Scientist: What is the target?

Colleague: It is the RNA polymerase subunit sigma-24 from Methylocystaceae, or possibly one domain of it. The binder is a nanobody, and its site spans two helical stretches and adjoining loops near the target's N-terminus.

Scientist: The target sequence is: MGKPDDFAETLERLTPGLRRYARALLAGADNERADELAQTALQTTADEAHGETSALDPRVDLYIALTNAAQRLLRAAPAHRPSLRQPAIMHRLADLALEERETLLLVALEGFTYDEVARITRTDRPVVMMRLMRARSALTALDRRPTPDAGRRPGPHLRLVK

The starting nanobody is: QVQLQESGGGLVQAGGSLTLSCAVSGLNISDYTIGWFRQAPGKEREFVAAILVRLGITYYTDSVKGRFTISRDNAKNTVFLQMNSLKPEDTAVYYCAALTSSRWRSYFRPEKYDYWGQGTQVTVSS

Predicted starting complex, target first:
Amino acid sequence: MGKPDDFAETLERLTPGLRRYARALLAGADNERADELAQTALQTTADEAHGETSALDPRVDLYIALTNAAQRLLRAAPAHRPSLRQPAIMHRLADLALEERETLLLVALEGFTYDEVARITRTDRPVVMMRLMRARSALTALDRRPTPDAGRRPGPHLRLVK
Amino acid sequence: QVQLQESGGGLVQAGGSLTLSCAVSGLNISDYTIGWFRQAPGKEREFVAAILVRLGITYYTDSVKGRFTISRDNAKNTVFLQMNSLKPEDTAVYYCAALTSSRWRSYFRPEKYDYWGQGTQVTVSS
Repeated sequence: MGKPDDFAETLERLTPGLRRYARALLAGADNERADELAQTALQTTADEAHGETSALDPRVDLYIALTNAAQRLLRAAPAHRPSLRQPAIMHRLADLALEERETLLLVALEGFTYDEVARITRTDRPVVMMRLMRARSALTALDRRPTPDAGRRPGPHLRLVK
Repeated sequence: QVQLQESGGGLVQAGGSLTLSCAVSGLNISDYTIGWFRQAPGKEREFVAAILVRLGITYYTDSVKGRFTISRDNAKNTVFLQMNSLKPEDTAVYYCAALTSSRWRSYFRPEKYDYWGQGTQVTVSS
């Protein structure tokens, strides 16, 4: 074996981003659980690679495994609220529906394309765009004051980014 | 020069627990899959558990799932097998072994492992 930048090294390089995503999905409320999700995703991805003999897109596959594990965990045992020491963004993330939170984080934090997010969340591109719009709208509504003539923007204009 | 040394075996009553250790010198376990195998009298050596050390990915044979836990301590270059709820059928000599991590898919095949310990006896009485 002359190629040590193989599967195990690839997953190791991806682990910091995976942990960041897991911690953000739990809104910083339980970093121990988030690290367990990341470990579960590593285990699942390795098991699938072992059984299939092909590794198509390890980053996307890894984030699929994490997103699925997080959905199962949070539906069985919802996460605690972030502590008061956590930044305001973590409290706002905790208020989002899980699918919207996943979509926002995968695009804005992890830098996936809309097509990649569609694969990770097992949907299609229009649903991704709808969830992202809803996530941004929900975050803007949480910040919004009742002053109608000066609405702070929903999602930045550069998005179009997008 | 590579040496794997098992310890922690002994006699224990059914339902009890033991922790086996595999102290490794001459290689960095982070570059390896470390496996535990066992051999009962008159039987072939069989796979028990393995850990791909760098990632902490673990595998277990079905008869030990939920009872045994494999773990590592990279600073001590050591792998552990925590054995709970022991049964008389777990009676065997337990061996640790090292497989280069690039061949991790062969974790259950003893003939693929490059380095072996001398073994430690585990005896579970009724």

Numbering runs sequentially along each chain, without an antibody scheme. How do the two meet?

Colleague: The binder's CDR2 lies against target residues A8, L11 and E12 on one helix and Q39, L42, Q43, A46 and D47 on the other. Its CDR3 reaches target F7, A46 and H50. All structures and binding changes here are computed, so they reflect a model's view of each interface and no measurement. Each variant is built on the incumbent, the best design so far, and compared with it.

Scientist: Take L55N, W104Q and R105H. Binder L55 touches target A8, L11 and E12, and its backbone hydrogen-bonds to Q39. W104 rests on F7, A46 and H50, while R105 meets H50 through packing and a backbone hydrogen bond.

Colleague: The calculation strongly disfavors this variant and finds no reliable placement for it. Two large hydrophobic side chains become polar amides, which probably costs buried surface, though the three mutations cannot be judged separately.

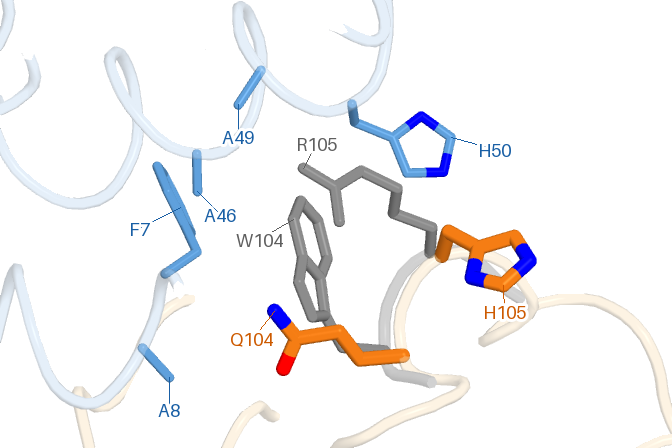
R105H and W104Q are overlaid on the earlier pose near target F7, A46 and H50, with old side chains gray, new ones orange and target residues blue. The close-ups each come from a single predicted structure, whose polar contacts are dashed; the text follows the consensus of the predictions, so the two can differ.

Scientist: What about I57M with F108D? Binder I57 nestles against target L42, Q43 and A46, and F108 only grazes H50.

Colleague: That is a much poorer predicted binder, with no trustworthy pose. Methionine is longer and more flexible than isoleucine and may fit badly there. Alternatively, aspartate may remove an aromatic ring that supports CDR3.

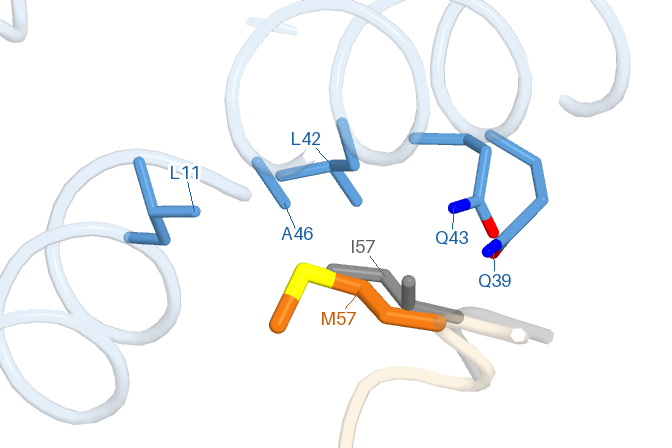
I57M is shown with target L11, L42, Q43 and A46.

Scientist: And L55W with S102Y? The binder's leucine covers target A8, L11 and E12, while its serine brushes D6.

Colleague: It is heavily disfavored, and the model cannot settle on a complex. Both replacements add large rings, so crowding is a plausible cause at either position.

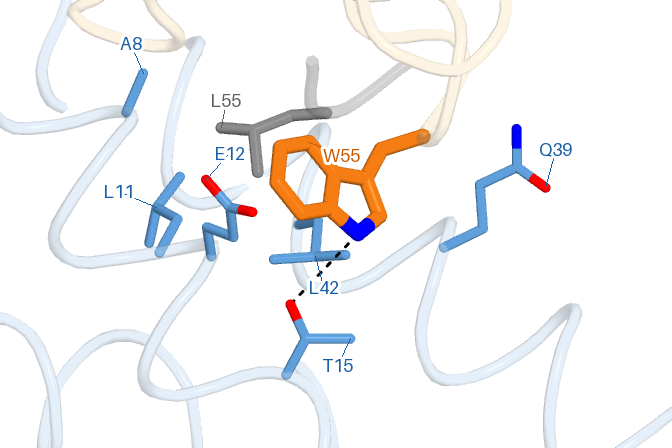
L55W is shown among target A8, L11, E12, Q39 and L42.

Scientist: Consider L52N and R54Y. Binder L52 lightly touches target A8, and R54 lies against E12, forming a salt bridge.

Colleague: Predicted binding drops sharply, leaving the pose uncertain. Tyrosine cannot form that salt bridge and brings a rigid ring, while asparagine makes position 52 polar. Which change matters is unresolved.

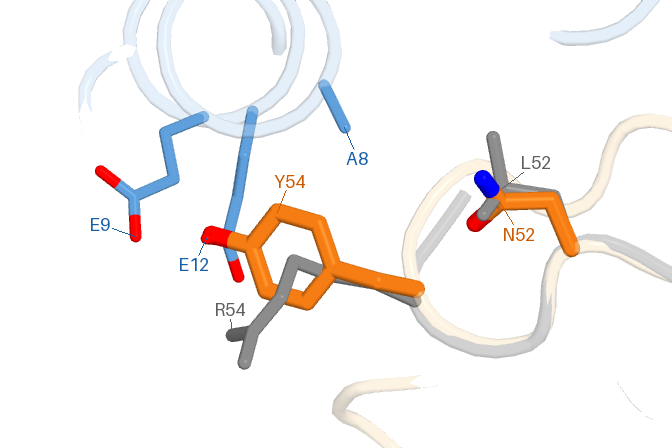
R54Y and L52N are overlaid on the earlier pose beside target A8, E9 and E12.

Scientist: How about L55G, I57S and F108Y? Binder L55 and I57 each lean on one target helix, around L11 and L42 respectively, and F108 skims H50.

Colleague: The calculation disfavors them by a wide margin and offers no dependable arrangement. Glycine and serine strip away much of CDR2's nonpolar surface, which seems a likelier cause than the hydroxyl added at 108.

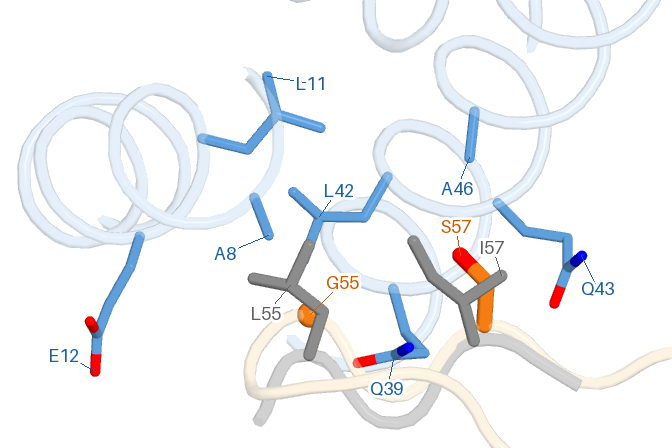
L55G and I57S are overlaid on the earlier pose near target A8, L11, L42 and A46.

Scientist: Suppose the mutations are N28T and I57L. Binder N28, in CDR1, has no lasting target contact, and I57 meets L42, Q43 and A46.

Colleague: The prediction is essentially unchanged, so the incumbent stays. T28 remains off the interface. L57 keeps target L42 and Q43 but loses A46, and binder W104 and Y107 stop resting on H50. Leucine's similar size and hydrophobicity probably make it tolerable, and those H50 contacts appear dispensable.

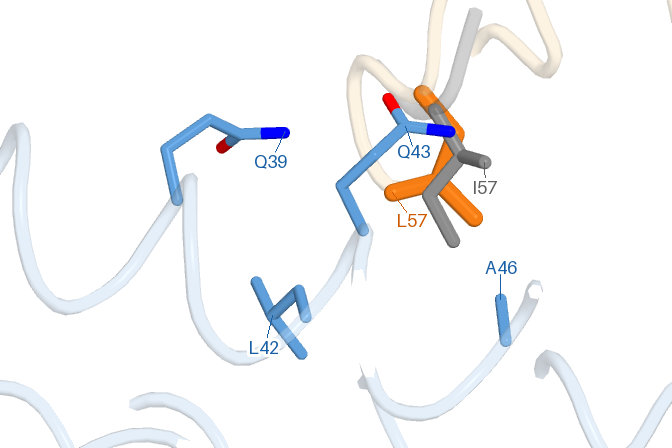
I57L is shown with target Q39, L42, Q43 and A46.

Scientist: What happens with L55K and F108L? Binder L55 sits against target A8, L11 and E12, with F108 at the fringe of H50.

Colleague: This variant is a far poorer predicted binder and cannot be placed with confidence. Lysine might seem suited to E12, but it would put a charge beside nonpolar A8 and L11. Losing the ring at 108 may contribute too.

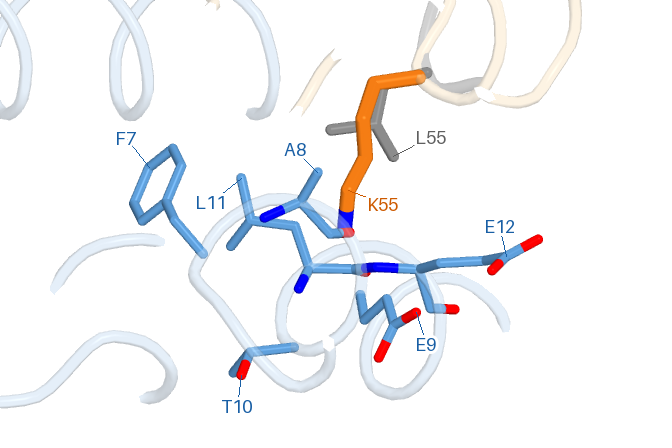
L55K is overlaid on the earlier pose near target A8, L11 and E12.

Scientist: And Y59P with R105G? Binder Y59 hydrogen-bonds to target D47, and R105 contacts H50 through packing and a backbone hydrogen bond.

Colleague: They are strongly disfavored, with no clear binding geometry. Proline removes the tyrosine hydroxyl and may distort the strand after the CDR2 turn. Glycine removes the arginine side chain and could loosen CDR3.

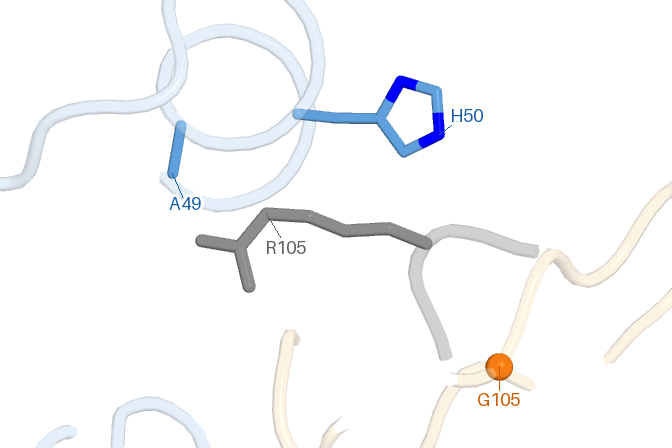
R105G is overlaid on the earlier pose beside target A49 and H50.

Scientist: Take R54S, S106E and Y107R. Binder R54 has its salt bridge to target E12, S106 makes no steady contact, and Y107 lies against H50.

Colleague: The calculation favors this variant, and it becomes the incumbent with all three mutations. S54 hydrogen-bonds to E12, R107 hydrogen-bonds to the backbone of target A49, and E106 stays clear. Binder W104 trades its H50 contact for a hydrogen bond to the A46 backbone, and R105 gains F7 and A49, although G56 loses a backbone bond to Q39. CDR3 may be seated better, but no single mutation can take the credit. The salt bridge at 54 is evidently not required.

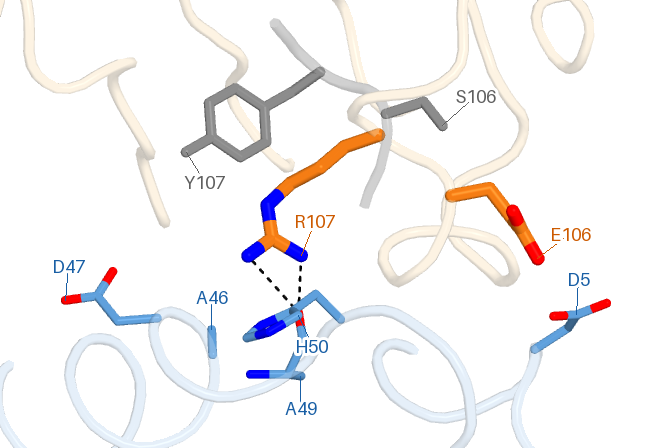
Y107R and S106E are shown near target D5, A46, A49 and H50.

Scientist: From there, what about S54V and R105I? Binder S54 hydrogen-bonds to target E12, and R105 now stretches across F7, A49, H50 and T53.

Colleague: It is a much poorer predicted binder, without a credible pose. Valine has no hydroxyl to offer E12, and isoleucine lacks arginine's reach and charge. Either loss could account for it.

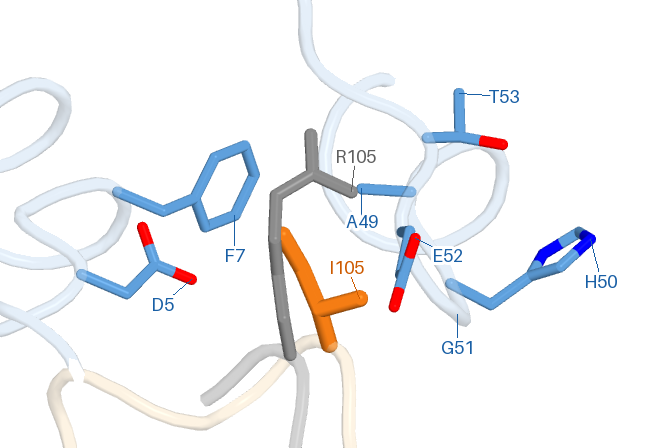
R105I is shown with target D5, F7, A49, H50 and T53.

Scientist: How do L52I, S54N and R105K fare? Binder L52 rests on target A8, S54 bonds to E12, and R105 spans F7, A49, H50 and T53.

Colleague: The calculation disfavors them, and the placement is again unreliable. Each swap keeps the general chemistry, so shape may matter. Isoleucine branches closer to the backbone, asparagine is larger than serine, and lysine lacks arginine's flat guanidinium group.

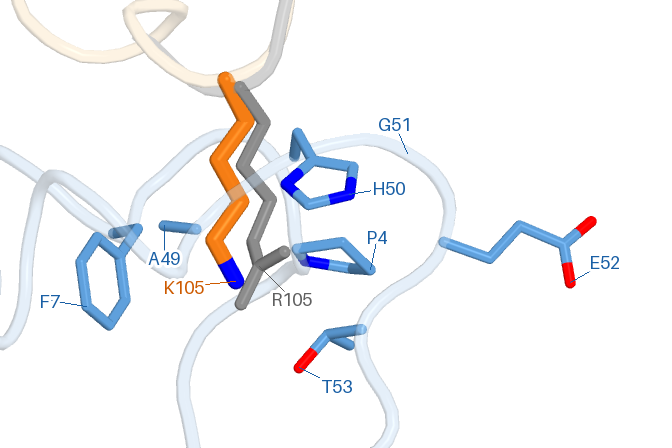
R105K is overlaid on the earlier pose near target F7, A49, H50 and T53.

Scientist: Consider L52V, S102P and R107K. Binder L52 touches target A8, S102 skirts D5 through A8, and R107 hydrogen-bonds to the A49 backbone.

Colleague: This is a poorer predicted binder. V52 loses A8, P102 rests on D5, and K107 merely grazes H50. Binder W104 loses its bond to A46, and R105 loses its packing with F7 and H50. In return, L55 gains A8, G56 regains Q39, and R105 bonds to the A49 backbone. Those gains apparently fail to offset the shorter side chain at 52 and the rearranged CDR3 contacts.

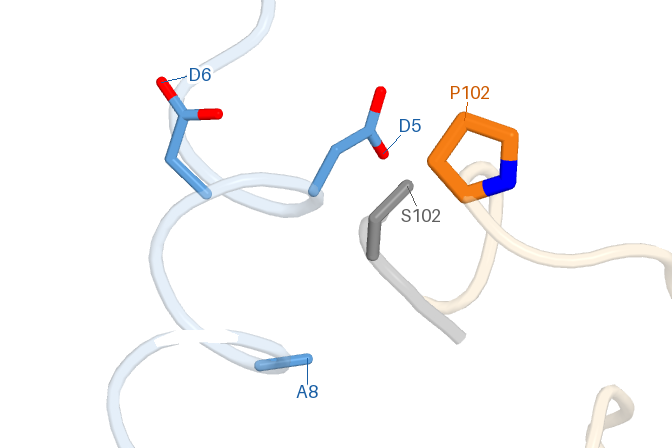
S102P is shown beside target D5, D6 and A8.

Scientist: What about I57N and E106K? Binder I57 still contacts target L42, Q43 and A46, while E106 has no regular partner.

Colleague: The pair is sharply disfavored, and no convincing complex emerges. An amide against L42 and A46 probably suits them poorly, as serine may have earlier, though the charge reversal at 106 could also matter.

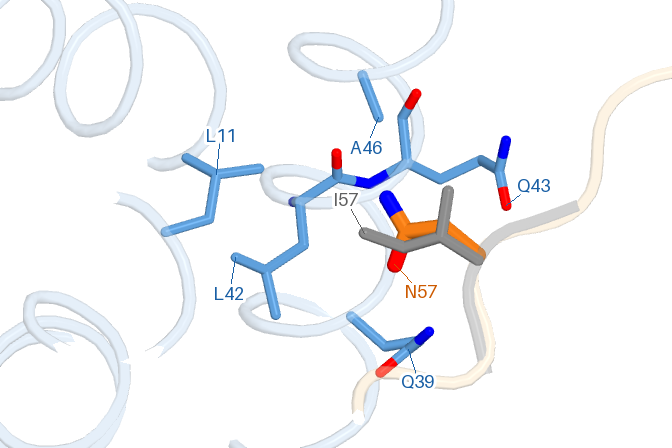
I57N is overlaid on the earlier pose near target L42, Q43 and A46.

Scientist: And I57W with F108Q? The binder's isoleucine occupies that same L42, Q43 and A46 patch, and its phenylalanine just reaches target H50.

Colleague: Predicted binding is far poorer, with the pose undetermined. Tryptophan is hydrophobic but may be too bulky. Every variant so far that changes F108 also fares badly, always alongside a CDR2 mutation, so the cause stays ambiguous.

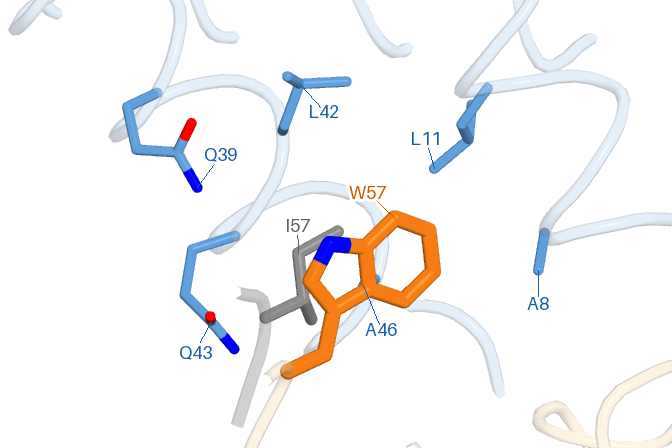
I57W is shown among target L11, Q39, L42, Q43 and A46.

Scientist: Take T33V and I57V. Binder T33, in CDR1, has no persistent target contact, and I57 lies against L42, Q43 and A46.

Colleague: This variant is a better predicted binder, and both mutations carry forward into the new incumbent. V57 keeps all three contacts, V33 makes none consistently, and binder R105 loses F7. Valine retains isoleucine's branching with one less carbon, which may fit more comfortably, but V33 could be helping indirectly.

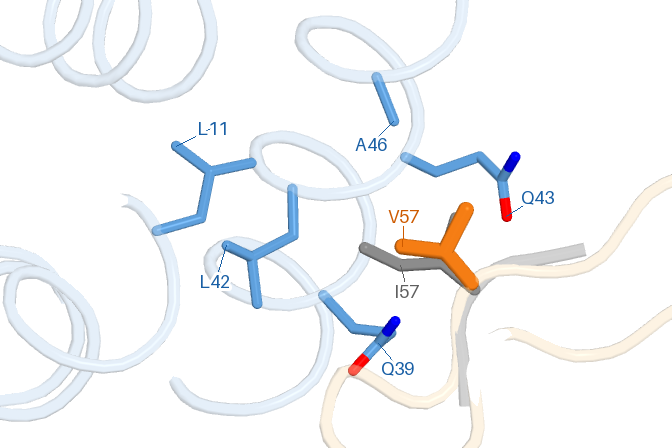
I57V is shown with target L42, Q43 and A46.

Scientist: What about T100S and R109E? Both are in the binder's CDR3, and neither contacts the target steadily.

Colleague: The calculation favors them, so this variant takes over as incumbent. S100 and E109 also stay off the target, and the contacts do not explain the gain. An effect on loop conformation is possible.

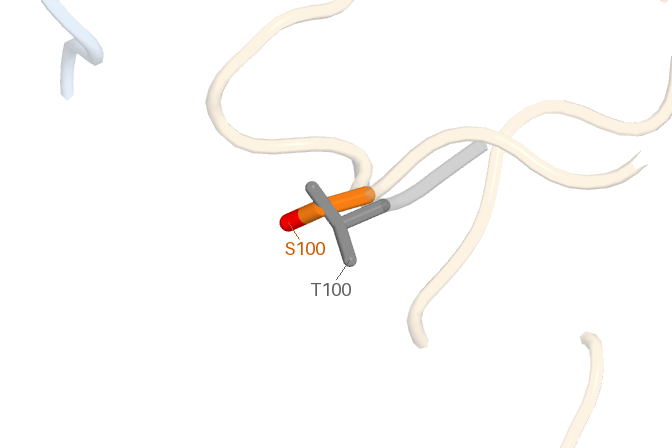
T100S is shown with no target residue close enough to draw.

Scientist: And S54V with R105N? Binder S54 touches and hydrogen-bonds to target E12. R105 now forms a salt bridge with D5 and bonds to the A49 backbone.

Colleague: It is strongly disfavored and has no reliable pose. Asparagine is neutral and probably too short to link D5 and A49, while valine again removes the hydroxyl at 54. Both S54V variants also replace R105, so the effects remain entangled.

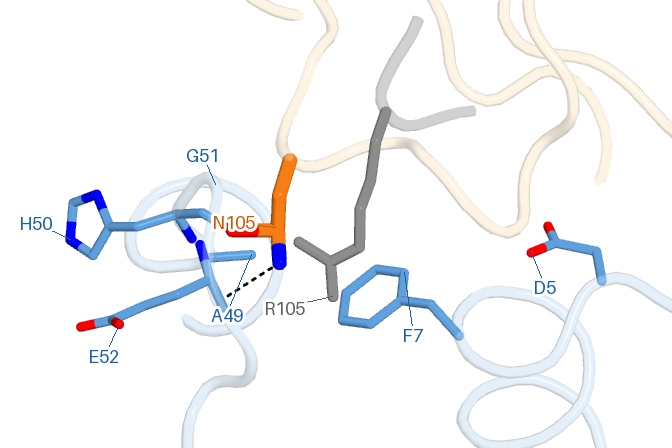
R105N is shown near target D5, F7, A49 and H50.

Scientist: Which design is best overall?

Colleague: The incumbent carrying T33V, R54S, I57V, T100S, S106E, Y107R and R109E. It is a far better predicted binder than the start, although its modelled interface is only moderately confident.

Its sequence is: QVQLQESGGGLVQAGGSLTLSCAVSGLNISDYVIGWFRQAPGKEREFVAAILVSLGVTYYTDSVKGRFTISRDNAKNTVFLQMNSLKPEDTAVYYCAALSSSRWRERFEPEKYDYWGQGTQVTVSS

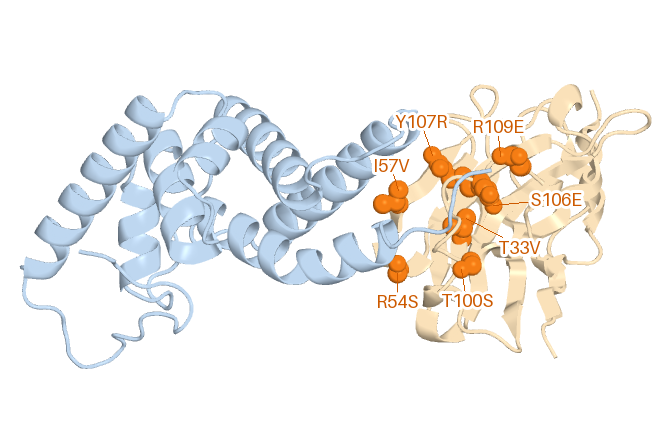
The final complex is shown with the target pale blue, the binder pale orange and side chains that differ from the start as orange spheres.

Scientist: So what does this target want from a binder?

Colleague: The predictions favor compact hydrophobic side chains in CDR2: leucine at 52 against target A8, leucine at 55 against A8, L11 and E12, and valine at 57 against L42, Q43 and A46. The backbone of binder residues 55, 56 and 58 hydrogen-bonds to Q39 and Q43, and a small serine at 54 serves E12.

In CDR3, they favor the large ring of W104 against target F7 and A49, and the long, charged R105 linking D5 to the A49 backbone. W104 and the backbone of S102 also hydrogen-bond to D5.

They argue against polar, tiny or bulky replacements at 55 and 57, and against replacing R105, even with lysine. F108 is also safer kept. Since every variant combines mutations, these preferences are inferred from patterns and are not isolated effects.